Mutating a minibinder against a RelE/StbE family toxin

The target is a bacterial RelE/StbE family addiction module toxin.

Target sequence: MYRVEFSESAVKQLKKLDKQTARVIKNWVIKNLVDTLDPRHHGKALKGIWRYRVGDYRLFAEIKDEVVTIFIFEVGHRKEIYK

Starting binder: MLEELLERLEELLRSPRFRRAVRALERGEISEDEFARIFAEDFERARRFIKENLSREERIEFVNRLGQRLFRHFGEAWEIIFVIFYNKLKEVFQ

Every structure and binding outcome here comes from computation rather than measurement.

1. Problem: The starting binder, our current lead, has no reliable pose, so its contacts are unknown. What does Q68D in helix 4 do? Solution: It is predicted to be neutral. The pose stays uncertain, and the mutation is dropped.

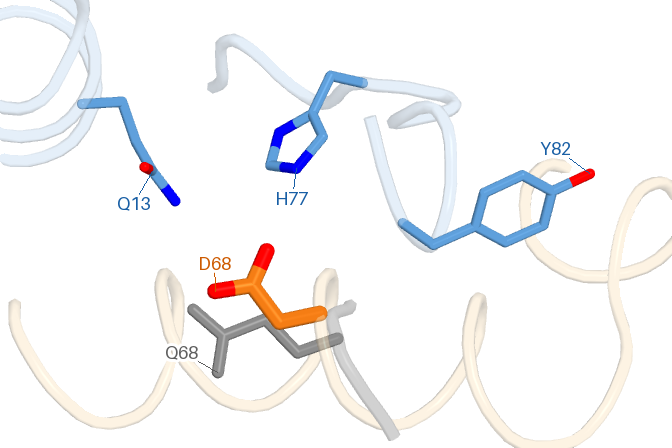
Q68D near target Q13, H77 and Y82, with the old side chain gray, the new one orange and target residues blue. Here and below, any dashes link polar atoms that lie close in one sampled model; the description keeps to bonds found in a majority of the models.

2. Problem: What about Q68D+Y86F+N87R, which also alters two helix 5 residues with unknown contacts? Solution: This mutant is inferior by the score and is set aside. There is no trustworthy pose to explain why.

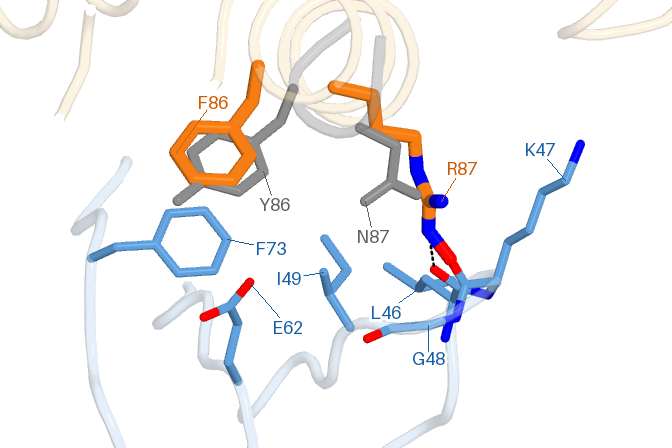
Y86F+N87R near target L46, K47, I49, E62 and F73.

3. Problem: How does Y86F fare alone, removing only a hydroxyl? Solution: It is predicted to weaken binding, so binder Y86 stays. The hydroxyl appears useful, although the unsettled pose reveals no partner for it.

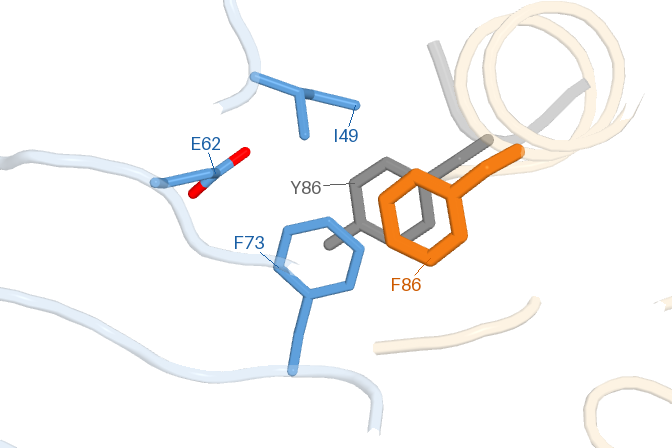
Y86F beside target I49, E62 and F73.

4. Problem: W78Y+N87L shrinks an aromatic ring and makes a polar position hydrophobic, both in helix 5 and without known contacts. What follows? Solution: The pair is computed to be favorable and becomes the current lead. A credible pose emerges, with binder Y78 against target F60 and binder L87 against target K47 and I49. Nonpolar packing probably anchors the helix, though neither mutation is tested alone.

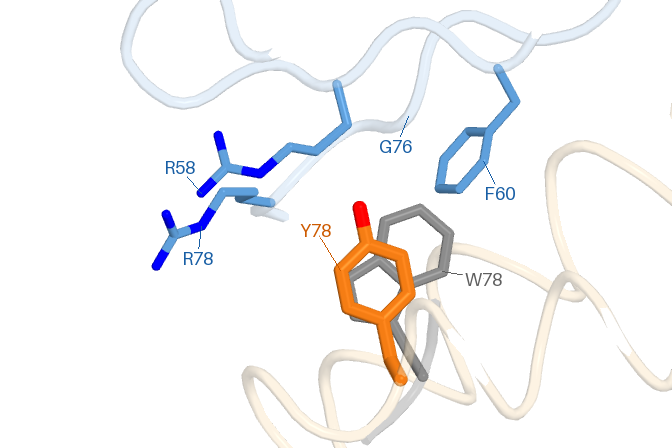
W78Y among target R58, F60, G76 and R78.

5. Problem: In helix 4, binder V63 grazes target E74, binder N64 hydrogen-bonds to target Q13, and binder Q68 rests on target Y82. What does V63F+N64I+Q68E do? Solution: Predicted to bind far better, this mutant becomes the current lead. Binder F63 meets target S9 and F73, binder I64 covers target S9, K12 and Q13, and binder E68 has no lasting partner. Binder E61 shifts its salt bridge from target K16 to K12, while binder Y86 gains contact with target E62. Greater hydrophobic burial may explain the gain, which belongs to the mutations as a set.

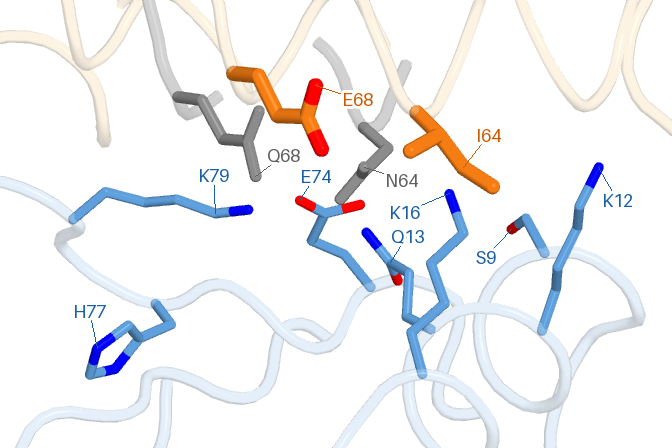
N64I+Q68E near target S9, K12, Q13, K16 and H77.

6. Problem: Binder F71 in helix 4 leans on target R78. What happens when F71K trades the ring for a flexible, positive chain? Solution: The mutation is predicted to be beneficial and is kept. Binder K71 hydrogen-bonds to the backbone of target H77 and lies against target K79 and E80, while binder R72 gains a salt bridge to target E80. Lysine seems to suit this polar stretch and its acidic side chain.

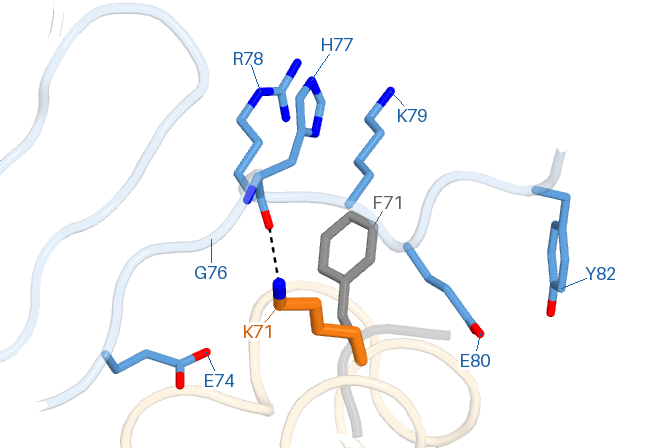
F71K beside target H77, R78, K79 and E80.

7. Problem: Binder I64 sits against target S9, K12 and Q13. How does the larger, aromatic I64Y compare? Solution: It is far inferior by the score and is discarded. The tyrosine only brushes target Q13 and K16, and binder Y78 loses target F60. The ring may be too bulky to settle here.

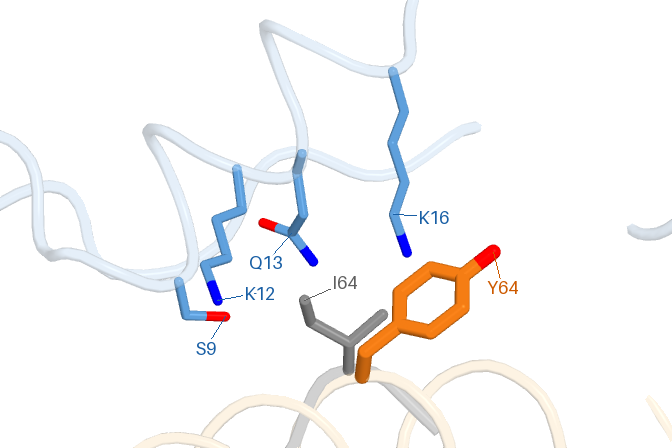
I64Y facing target S9, K12, Q13 and K16.

8. Problem: Against those same three residues, what about the smaller, polar I64T? Solution: This mutant is predicted to bind worse, so isoleucine stays. Threonine only skims target S9, Q13 and K16, and binder E61 loses its salt bridge to target K12. Together with the tyrosine result, this suggests a preference for a medium-sized aliphatic chain.

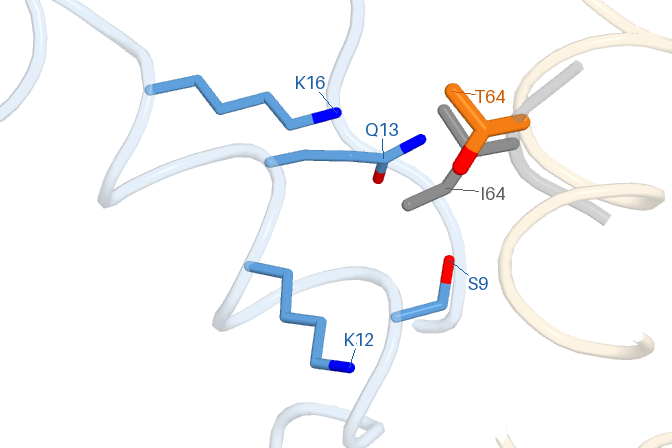
I64T facing target S9, K12, Q13 and K16.

9. Problem: Binder I60 in helix 4 touches target E8 and S9. Binder Y86 contacts target I49 and F73 and hydrogen-bonds to target E62. What comes of I60R+Y86W? Solution: The pair is computed to be strongly unfavorable and is dropped. The arginine forms a salt bridge with target E8, and the tryptophan keeps the hydrogen bond while also reaching target F71. However, binder I64 loses target S9, and binder Q94 loses a hydrogen bond to target E62. One or both larger side chains may unsettle the surrounding fit.

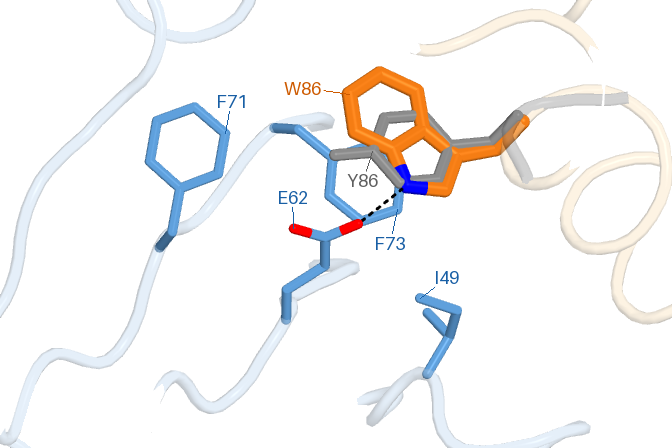
Y86W among target I49, E62, F71 and F73.

10. Problem: Binder D33 in helix 3 forms a salt bridge with target K47. In helix 5, binder E79 pairs with target R51 and R58, and binder V83 nestles against target L46, I49 and F60. What does D33G+E79I+V83M do? Solution: It is predicted to be severely deleterious, and the current lead stands. No dependable pose remains. Removing both acids plausibly costs their salt bridges, but the longer methionine could also contribute.

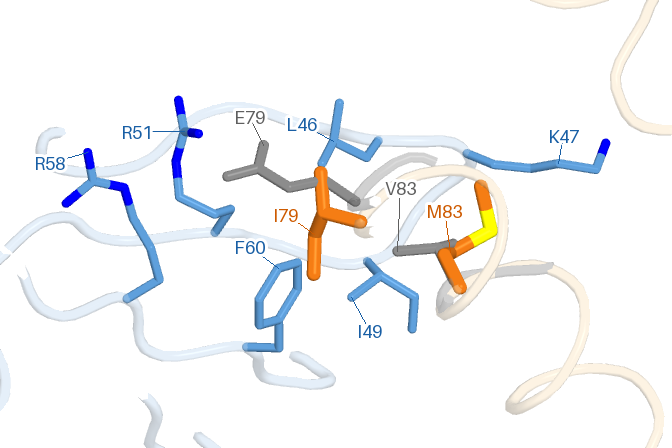
E79I+V83M laid onto the earlier design's pose, near target L46, I49, R51, R58 and F60.

11. Problem: Binder E68 lightly touches target E80, and binder L87 rests on target K47 and I49. How does E68V+L87F fare? Solution: It is predicted to weaken binding greatly and is rejected. The valine grazes target I81, the phenylalanine meets target G48 and I49, and binder I80 picks up target K47. Binder K71 and R72 both lose target E80, salt bridge included, which may account for the decline.

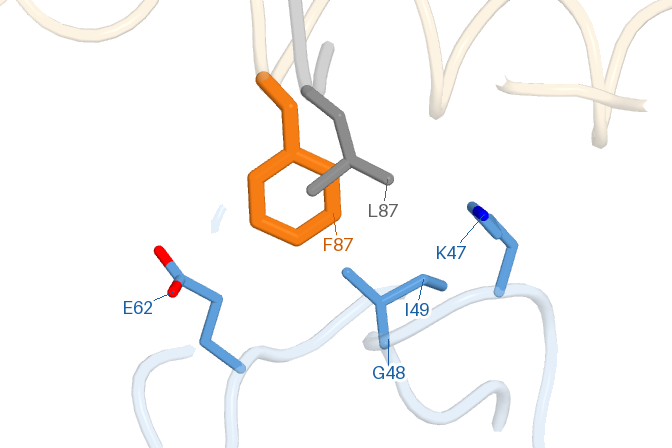
L87F near target K47, G48, I49 and E62.

12. Problem: Binder E7 in helix 1 has no consistent target contact. What does the charge reversal E7R do? Solution: The score is essentially unchanged, and the mutation is not kept. Arginine finds no partner either, presumably because it lies away from the interface.

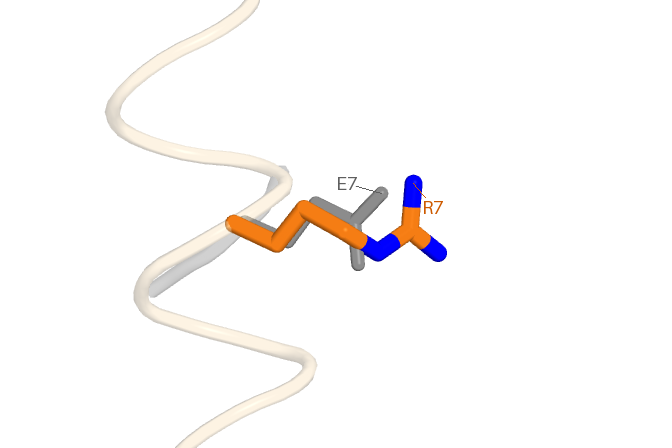
E7R, with no target residue close enough to draw.

13. Problem: Binder A24 in helix 2 also lacks a regular target partner. What about A24R? Solution: It is predicted to be neutral, leaving the current lead in place. Even the longer side chain makes no lasting contact.

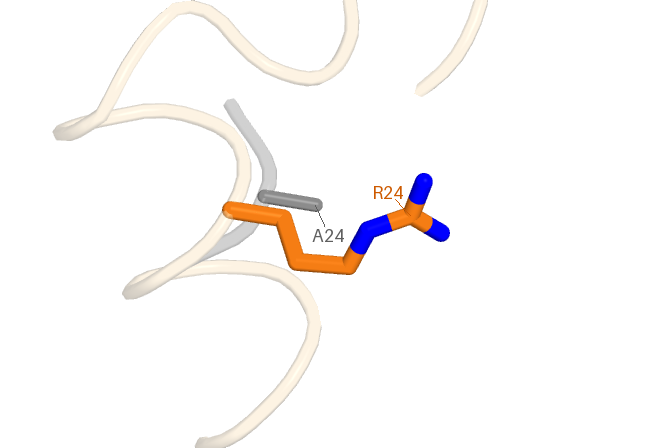
A24R, with no target residue near enough to show.

14. Problem: A24R+F39N+K88E alters binder helices 2, 3 and 5 at positions without stable target contacts. What is the result? Solution: This mutant is superior by the score and becomes the current lead. None of the new residues engages the target, but binder I80 gains target L46 and binder I84 gains target K47. Helix 5 may settle differently, though the contacts do not show why. Since A24R alone is neutral, the gain probably needs at least one of its companions.

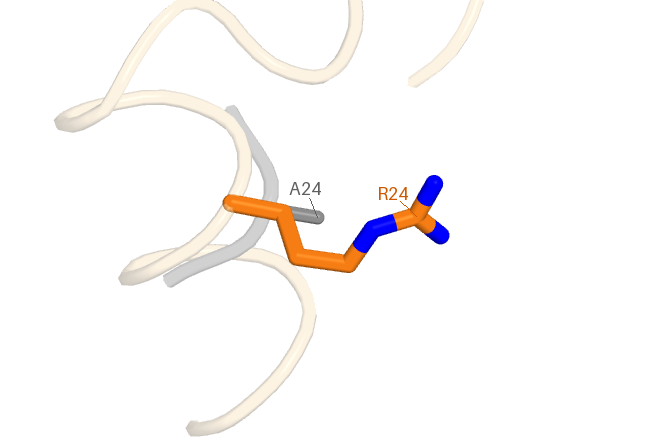
A24R in the triple mutant, with no target residue within drawing range.

15. Problem: Binder K71 hydrogen-bonds to the backbone of target H77 and contacts target K79 and E80. What if K71Q removes its charge? Solution: The mutation is computed to be unfavorable, so lysine stays. Glutamine bonds to the backbone of target H77 and R78, yet binder R72 loses its salt bridge to target E80. Lysine may help hold that loop in position.

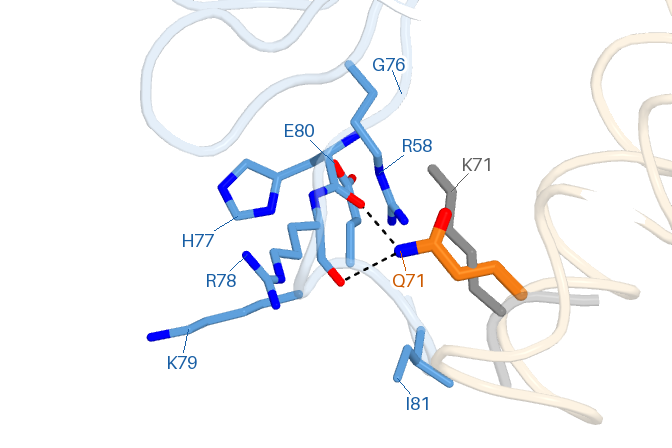
K71Q beside target H77, R78, K79 and E80.

16. Problem: Binder R72 in helix 4 pairs with target E80, and binder V83 fits against target L46, I49 and F60. What follows from R72H+V83F? Solution: The mutant is predicted to bind far worse and is discarded. Its pose becomes uncertain. Shorter, mostly uncharged histidine may forfeit the salt bridge, and phenylalanine may crowd the hydrophobic patch, but their effects cannot be separated.

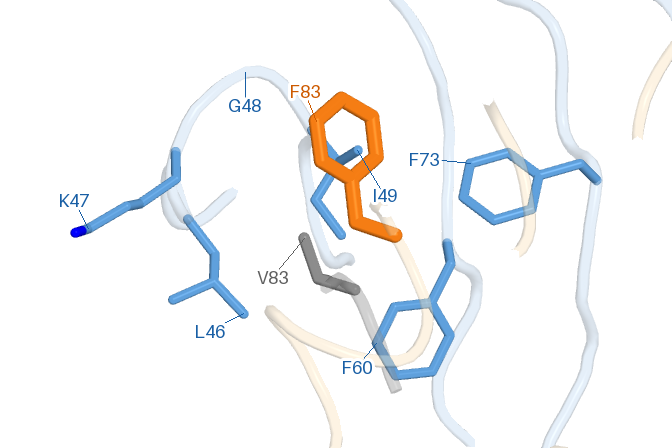
V83F near target L46, I49, F60 and F73.

17. Problem: Binder K71 engages target H77, K79 and E80. In helix 5, binder F82 covers target F60, F73 and E74, and binder V83 meets target L46, I49 and F60. How does K71Y+F82I+V83L compare? Solution: It is predicted to be strongly deleterious and is dropped. The tyrosine bonds to the backbone of target R78, and both helix 5 positions lose target F60, with binder I82 retaining only target E74. Binder R72 loses target E80, and binder I64 loses target Q13. New contacts, including a salt bridge from binder E68 to target K16, apparently cannot compensate.

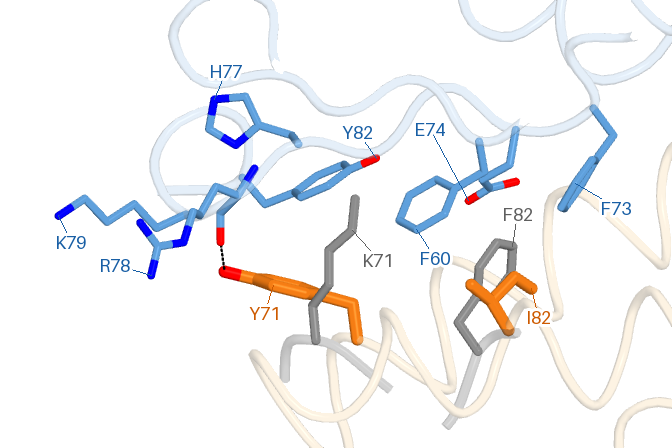
K71Y+F82I near target F60, F73, E74, H77 and R78.

The best design overall carries A24R+F39N+V63F+N64I+Q68E+F71K+W78Y+N87L+K88E and is predicted to bind far better than the start.

Final binder: MLEELLERLEELLRSPRFRRAVRRLERGEISEDEFARINAEDFERARRFIKENLSREERIEFFIRLGERLKRHFGEAYEIIFVIFYLELKEVFQ

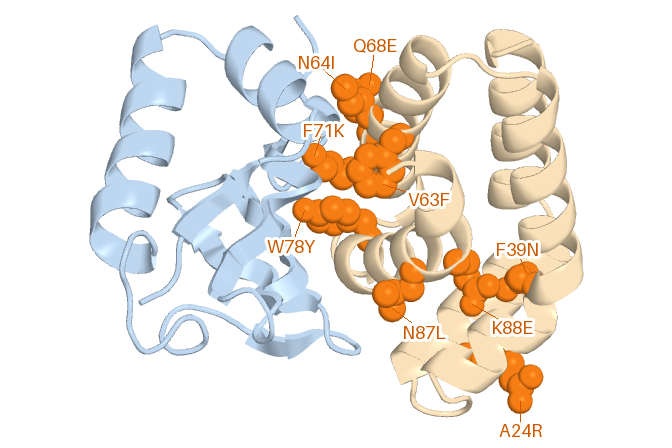
The final complex, with the target pale blue, the binder pale orange and side chains that differ from the start as orange spheres.

The predictions favor a closely fitted hydrophobic center over target L46, I49, F60 and F73. The binder supplies aromatic F63, Y78, F82 and Y86, the last also hydrogen-bonding to target E62, alongside aliphatic I80, V83 and L87. Binder I60 and I64 cover the target helix from E8 to Q13.

Around this center they favor complementary charges: binder D33 with target K47, binder E79 with target R51 and R58, and binder R56, E57, R72 and K90 with target E8, K12, E80 and E62, respectively. At binder position 71, lysine outperforms phenylalanine and glutamine.

They argue against tyrosine or threonine at binder position 64 and against removing the hydroxyl of binder Y86. Less certainly, because the mutations come in groups, they disfavor enlarging binder I60, V83, Y86 or L87, removing the ring of binder F82, or giving up the salt bridges of binder D33, R72 and E79.